# Substitutions in a minibinder against a TetR family regulator

The target is a TetR family transcriptional regulator from Acidobacteriota: MAQVSATLSEPRKSPVQARSTASVDAILKATVQVLVRVGKEKLTTTKVAQRAGVSVGTLYQYFPNKAALLRAALVLHVEAIIFEVEQVCVAQRGQPVEQMAEALAKAFLAVKMRDPKTSRALYAVGSDLEGAKIVSKGFARVNGAIVAMLETAPEPLAQELGLMATVLQSTISGVKRQLLESQIPEAEFPSLQRELVRAVRGYVRACVAQDAVLAPQA

The starting binder is: MSFSLSKYAKHMAQKGGAAEALAALVVFFYAFGMPKVPKAMKKDFKSVNKKSPKEKEEFKNLVLNMMKSRGVEPTEEQLKDLDKLINGED

The two are predicted to dock like this:
């Protein structure tokens, strides 16, 4: 029985896409696992290949050296943060602005708190010049998502949305940096999150136009 | 970490199909600074290599638009690499 019909069972998952994507994922997952276990200095392409269950030759077909592995792992980590934050911003459209700010702070911290060992390991990768460029571009993309969310707030906002987004993201990033740089005990994370939420809610509340509806002058 | 490149590519494929998934993979490699995608990926382009010049230009624009939406500008080396990939050149 020959089927040339438009059934999607056969073309739903391209073997070509699955093969390359799966290989990249396996290698990057192994990179993070080795990085957490032995640290940046002791990580080798041989250890990563062994952990990933691939030959060293296969690994080099995708990543020519240790620096490329580490940078790729950092990019994937940053993309994970952006993806989570963008999903939260979409889910918060039309909600009260304090709820938006709270959800944003929680999302940022939840991604980092889900796996603090991975986050700390990749923070060191993000500190060099090439890593900093990756992080900076991620900041700009997140800023755009926050502005798009704030545009839907029902409250009249007295501040420029770009500035509000910058302050929100910078405040949350500063708390994140403290968590990653100063080895704050995990037991303190819920208290710190609570206070960060308090700070961002207070900030956006202060940005609401409180005294009068701004009337058009001309 | 639950997020993966496989999950991202599947998400893009559901919205726009296999071309979007392949483009997302290319953009991933360019975004972390590689002047060329991995050599192992050249066989992933066999379907694209057989397309009309118009369809090849559409794929190129898909990649460039994805880069722009992520705030990334392609380098001259990456533009040459993309052209070679699309056309099946060594």
């Amino acid at each position: 029985m020959a089927q040339v019909s438009a059934t999607l069972s056969e073309p739903r998952k391209s073997p070509v896409q699955a093969r390359s994507t799966a290989s990249v994922d396996a290698i990057l997952k192994a990179t993070v696992q080795v990085l957490v276990r032995v640290g940046k200095e002791k990580l080798t392409t041989t250890k990563v290949a062994q952990r990933a269950g691939v030959s060293v030759g296969t690994l080099y077909q995708y990543f020519p050296n240790k620096a490329a592995l580490l940078r790729a792992a950092l990019v994937l980590h940053v993309e994970a943060i952006i993806f989570e934050v963008e999903q939260v911003c979409v889910a918060q459209r039309g909600q009260p602005v304090e709820q938006m700010a709270e959800a944003l702070a929680k999302a940022f911290l939840a991604v980092k708190m889900r796996d603090p060992k991975t986050s700390r390991a990749l923070y060191a990768v993000g500190s060099d010049l090439e890593g900093a460029k990756i992080v900076s571009k991620g900041f700009a993309r997140v800023n755009g998502a926050i502005v798009a969310m704030l545009e839907t707030a029902p409250e009249p906002l007295a501040q420029e949305l770009g500035l509000m987004a910058t302050v929100l993201q910078s405040t949350i990033s500063g708390v994140k940096r403290q968590l990653l740089e100063s080895q704050i005990p995990e037991a303190e994370f819920p208290s710190l999150q609570r206070e960060l939420v308090r700070a961002v809610r207070g900030y956006v509340r202060a940005c609401v136009a409180q005294d009068a509806v701004l009337a058009p002058q001309a | 970490m639950s997020f993966s490149l496989s999950k991202y590519a599947k998400h893009m494929a559901q919205k726009g199909g296999a071309a979007e998934a392949l483009a997302a993979l290319v953009v991933f490699f360019y975004a972390f600074g590689m002047p060329k995608v991995p050599k192992a990926m050249k066989k992933d382009f066999k379907s694209v290599n057989k397309k009309s010049p118009k369809e090849k230009e559409e794929f190129k624009n898909l990649v460039l638009n994805m880069m722009k939406s992520r705030g990334v500008e392609p380098t001259e080396e990456q533009l040459k690499d993309l052209d070679k990939l699309i056309n099946g050149e060594d």

All structures and outcomes are computed, not measured, with each effect resting on a prediction model's interface score.

## S to L at position 4, L to M at 5, L to F at 25

What do larger nonpolar side chains do here? The mutant is predicted to bind more weakly. M5 retains leucine's contacts with target V24 and D25, L4 rests against D25, and F25 reaches target T21 and V24. The pose shifts, but the contacts leave the decline unexplained.

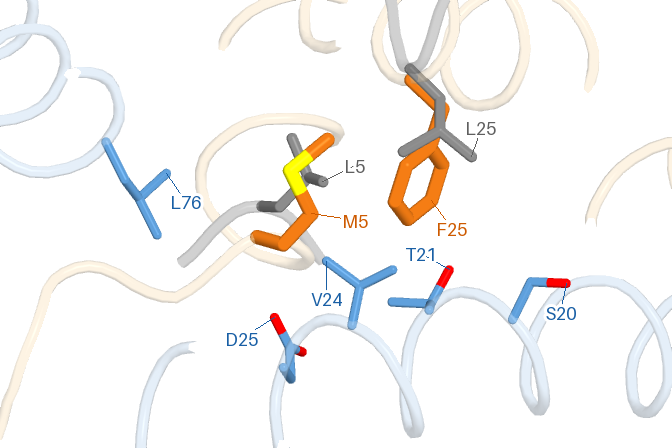
L to M at position 5 and L to F at 25 near target T21, V24 and D25, with old side chains gray, new ones orange and target residues blue. These views use one predicted model apiece and draw its polar contacts as dashes; only those that persist from model to model count as bonds in the text.

## F to R at position 3, S to Q at 4, F to Y at 28, K to E at 39

How does this more polar set fare? Predicted affinity falls. F3 in the opening loop covers target L76, E79, A80 and F83, whereas R3 finds no lasting partner, perhaps because charge suits this largely nonpolar patch poorly. Y28 gains a hydrogen bond to target A72's backbone but loses target V75.

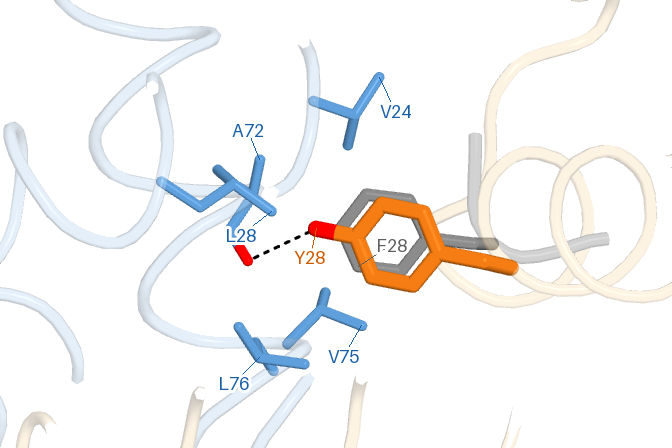
F to Y at position 28, with target L28, A72, V75 and L76.

## S to H at position 4, F to Y at 32, M to I at 41, R to D at 70

What follows when these include a charge reversal? The mutant is inferior by the score. In helix 4, R70 pairs with target E79 while sitting near target R141; D70 merely swaps which neighbor attracts and which repels. In helix 2, Y32 loses phenylalanine's contact with target V75. Neither effect is isolated.

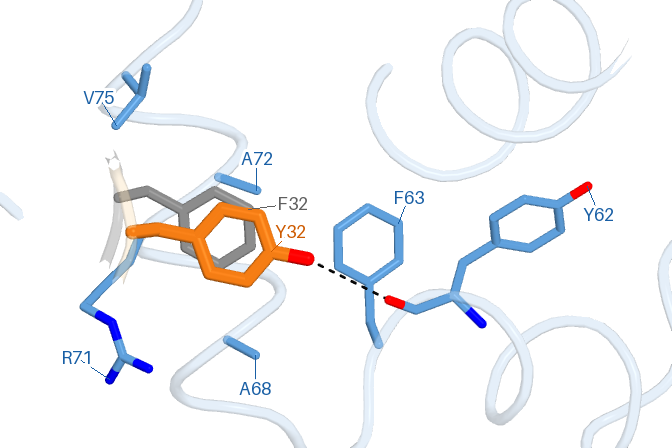
F to Y at position 32, with target F63, R71, A72 and V75.

## L to Q at position 5, F to D at 32, P to Y at 38, D to I at 44

How does the binder respond to these four? Predicted affinity falls steeply, and no reliable pose emerges. D32 puts charge where a ring lay against target F63 and V75, and I44 cannot make aspartate's hydrogen bond to target S20. Either could contribute.

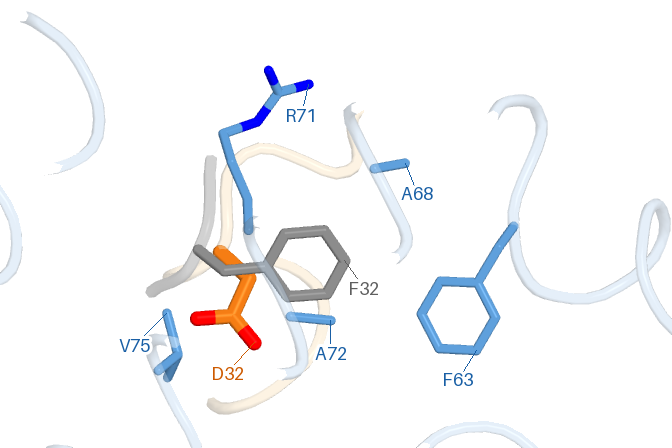
F to D at position 32, laid onto the earlier pose, with target F63, A72 and V75.

## F to L at position 29

What does leucine alone do in helix 2? The mutant is predicted to bind more weakly. F29 leans on target F63, while L29 keeps no stable contact, suggesting that the ring's reach or shape matters.

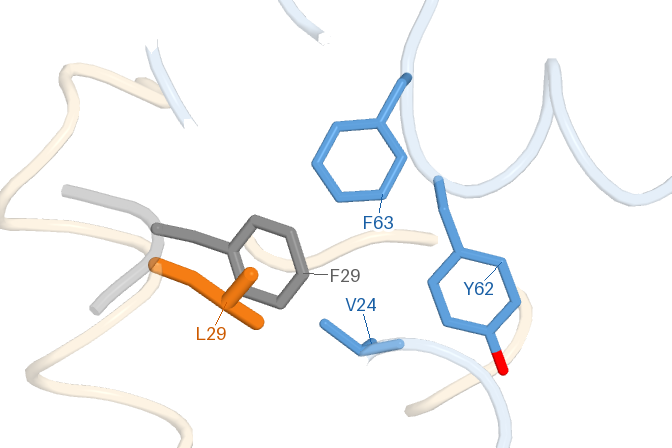
F to L at position 29, with target V24, Y62 and F63.

## G to L at position 71

What comes of adding a side chain after helix 4? Predicted affinity rises sharply, and this mutant becomes the incumbent. Glycine makes no lasting contact, whereas L71 lies against target K137 and hydrogen-bonds to it through the backbone. Lysine's hydrocarbon stem plausibly suits leucine. Elsewhere, binder M1 gains target H77 and binder M34 gains target P64.

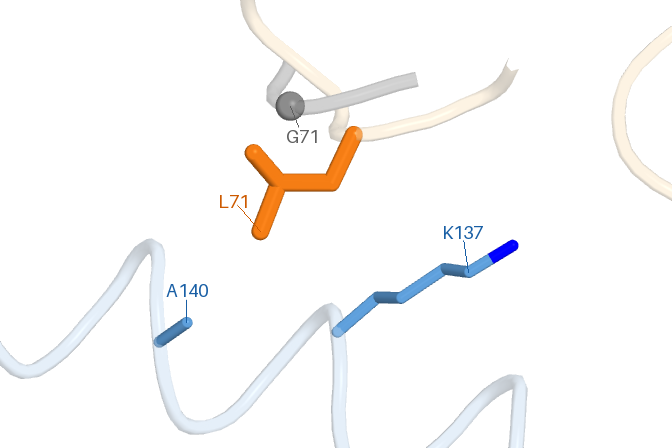
G to L at position 71, with target K137 and A140.

## S to A at position 4, K to L at 43, D to N at 44

What happens when helix 3 sheds two charges? Predicted affinity is essentially unchanged, so the incumbent stays. N44 preserves aspartate's hydrogen bonds to target Q17 and S20, suggesting that charge is dispensable there. L43, like lysine, only grazes target V16, and A4 gives up a hydrogen bond to target D25.

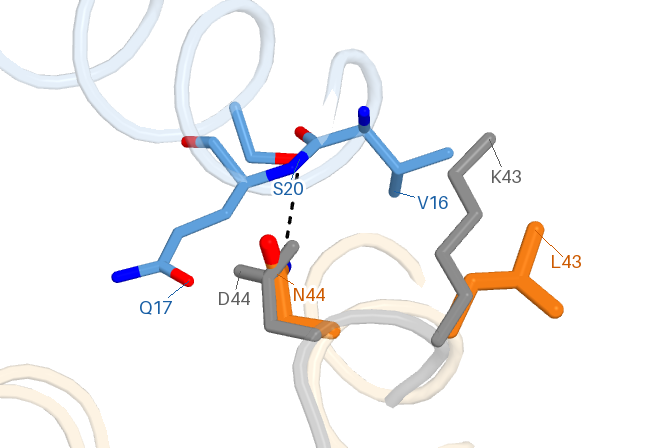
D to N at position 44 and K to L at 43, with target V16, Q17 and S20.

## S to L at position 4, F to S at 32, M to Y at 41

How does removing one ring and adding another fare? By the score, the mutant is inferior. S32 keeps target A72 but loses F63 and A68, and L4 drops serine's hydrogen bond to target D25. Y41's new bond to the backbone of target S20 apparently cannot compensate.

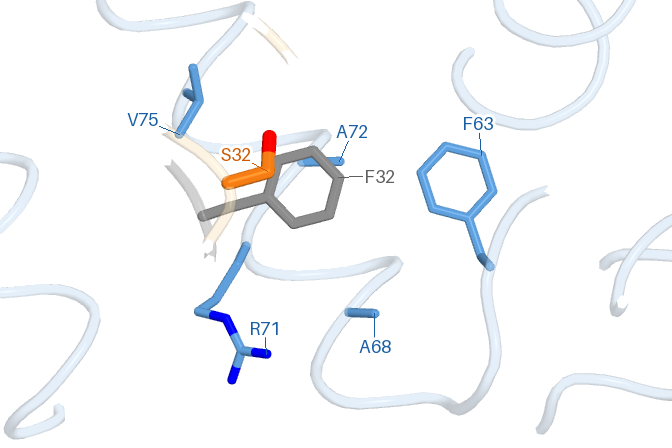
F to S at position 32, with target F63, A68, R71 and A72.

## F to N at position 3, S to N at 4, A to I at 40, L to F at 71

What results from altering both loops and helix 3? The mutant is predicted to bind far more weakly. In a shifted pose, N3 leaves the patch around target L76 and F83, and F71 loses target K137. Giving up two nonpolar anchors is a plausible cause.

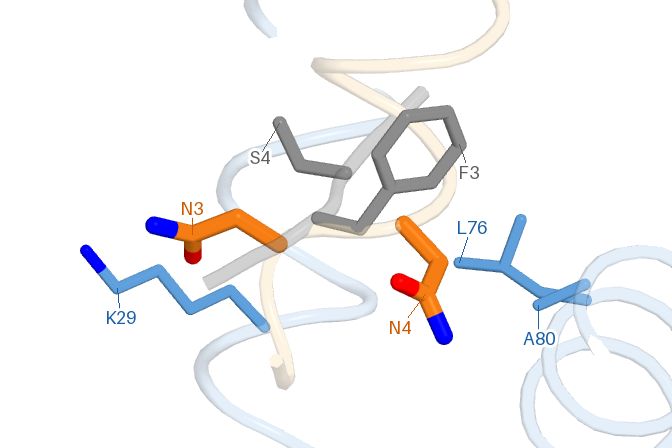
F to N at position 3 and S to N at 4, the old binder laid onto the new pose, with target K29, L76 and A80.

## S to Y at position 4, L to Y at 25, K to I at 43, L to Q at 71

How does this set, with two tyrosines, compare? Predicted affinity drops greatly. Y4 takes over the patch from target L76 to F83, with binder F3 moving toward target L28 and K29. Q71 also loses target K137, so both displacement and lost contact may matter.

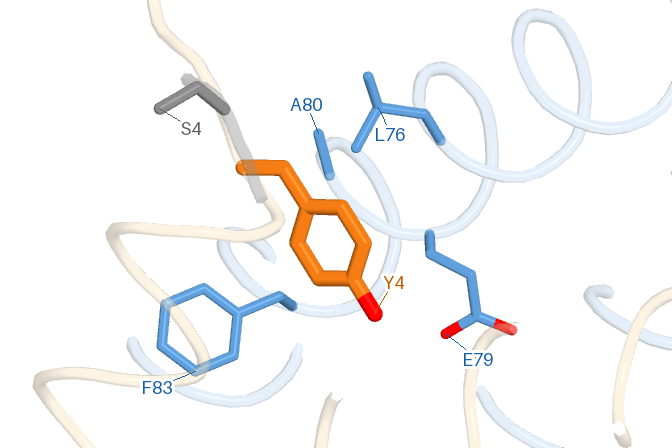
S to Y at position 4, the old binder laid onto the new pose, with target L76, E79, A80 and F83.

## M to T at position 1, F to M at 3, H to R at 11

What does reworking the N-terminal region do? The mutant is superior by the score and becomes the incumbent. Flexible, nonpolar M3 retains target L76, E79 and A80, while R11, like histidine, touches target F83. T1 loses target H77, but binder Y8 gains target L76 and binder F28 gains target L28. No single substitution can be credited.

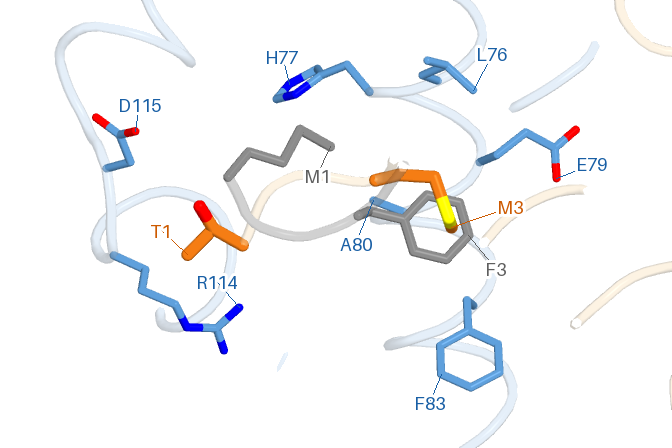
F to M at position 3 and M to T at 1, with target L76, H77, E79, A80 and D115.

## R to L at position 11, A to L at 18, A to V at 31, F to E at 32

Where do these substitutions in helices 1 and 2 lead? Predicted affinity falls steeply. E32 loses phenylalanine's contacts with target F63, A68 and V75, and its charge may fit poorly beside that nonpolar surface. L18 also loses alanine's contact with target P11, and the pose moves.

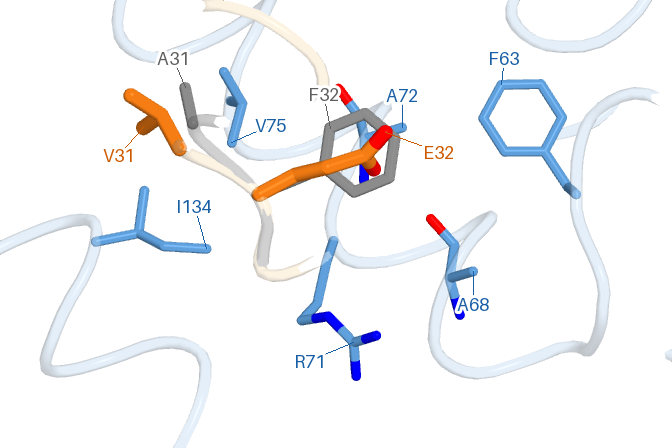
F to E at position 32 and A to V at 31, with target F63, A68, A72 and V75.

## S to L at position 2, Q to G at 14, A to Y at 19, F to A at 32

What happens when bulk is redistributed this way? The mutant is predicted to bind more tightly and is the new incumbent. Where serine had no partner, L2 nestles among target L28, V32, A73, L76 and H77, a mostly nonpolar site. Y19 newly reaches target L8, E10 and P11. A32 keeps target A72 and its backbone bond to target R71, while binder A31 and M34 take up target V75 and F63. The ring at 32 is thus dispensable in this combination.

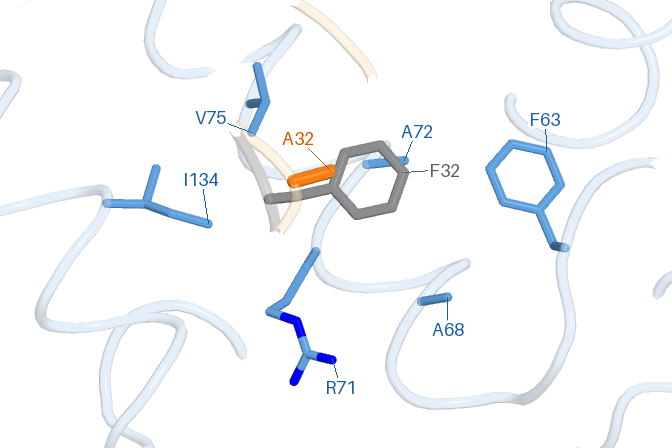
F to A at position 32, with target F63, R71, A72 and V75.

## S to V at position 4, L to M at 25, A to L at 40, E to D at 55

How do these four compare? Predicted affinity holds about level, and the incumbent remains. V4 gains target D25 and K29, and M25 gains target P15 and V16. However, L40 lacks alanine's backbone bond to target Q61, and binder L2 loses target L28 and A73. Gains and losses may cancel.

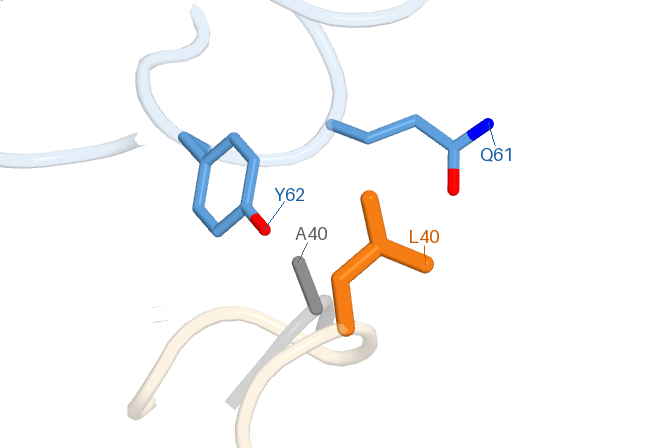
A to L at position 40, with target Q61 and Y62.

## Y to A at position 19

What does removing this ring alone do? The mutant is comparable by the score, leaving the incumbent in place. Contacts with target L8, E10 and P11 vanish, so they appear to add little. That points to tyrosine's companion substitutions, perhaps L2, for the earlier gain.

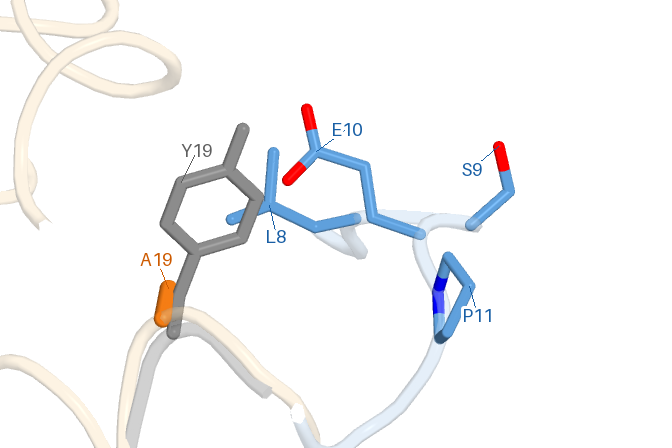
Y to A at position 19, with target L8, E10 and P11.

## T to N at position 1, G to Y at 17, A to D at 32

What follows from these three? The mutant is predicted to bind much more weakly, with no dependable pose. D32 replaces alanine beside target A72. Every acid tried here accompanies a large decline, though never alone, and replacing the loop's G17 could also strain the binder.

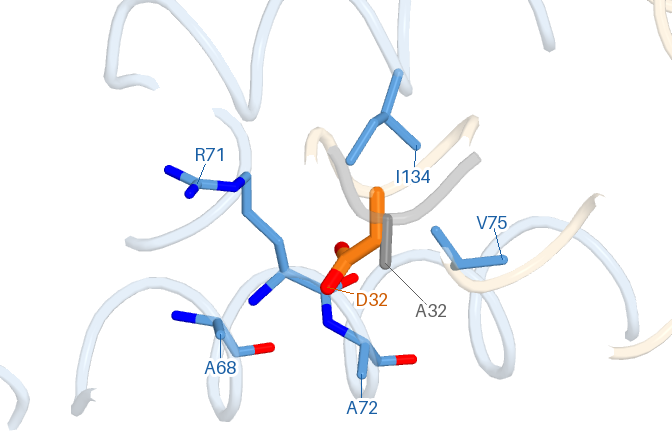
A to D at position 32, laid onto the earlier pose, with target R71, A72 and V75.

## L to N at position 5, L to Q at 22, K to S at 51

How do three neutral polar residues fare? Predicted affinity falls. In helix 1, L5 rests on target T21 and V24 and bonds to D25 through its backbone; N5 keeps none of this. The other two positions only skim the target, making position 5 the likelier cause.

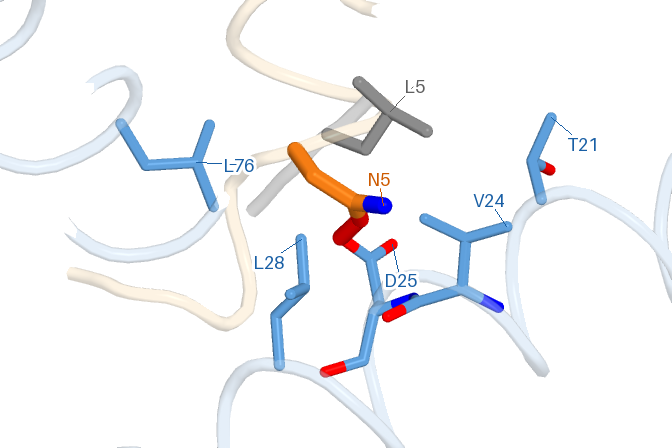
L to N at position 5, with target T21, V24 and D25.

## The final design

The best design carries T1, L2, M3, R11, G14, Y19, A32 and L71, and is predicted to bind far more tightly than the start: TLMSLSKYAKRMAGKGGAYEALAALVVFFYAAGMPKVPKAMKKDFKSVNKKSPKEKEEFKNLVLNMMKSRLVEPTEEQLKDLDKLINGED

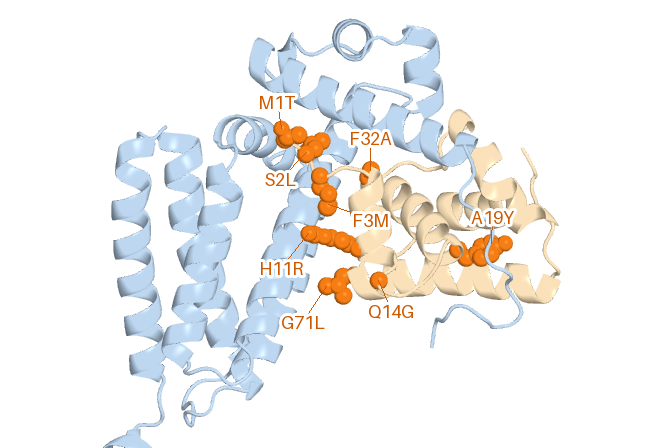
The whole final complex, target pale blue and binder pale orange, with side chains that differ from the start as orange spheres.

## What this target wants

The predictions favor nonpolar coverage of the surface around target L76, supplied by binder L2, M3, Y8 and F28. They also favor leucine at 5 against target V24 and phenylalanine at 29 against target F63. The clearest single gain is leucine at 71, which initially contacts target K137 and finally rests on A140 and R141.

Position 32 accommodates phenylalanine or, with accompanying substitutions, alanine. Position 44 appears to accept aspartate or asparagine for hydrogen bonding to target Q17 and S20, while the ring at 19 is optional.

On evidence from combined substitutions, the predictions disfavor acids at 32, polar residues at 3 and 5, and phenylalanine or glutamine at 71.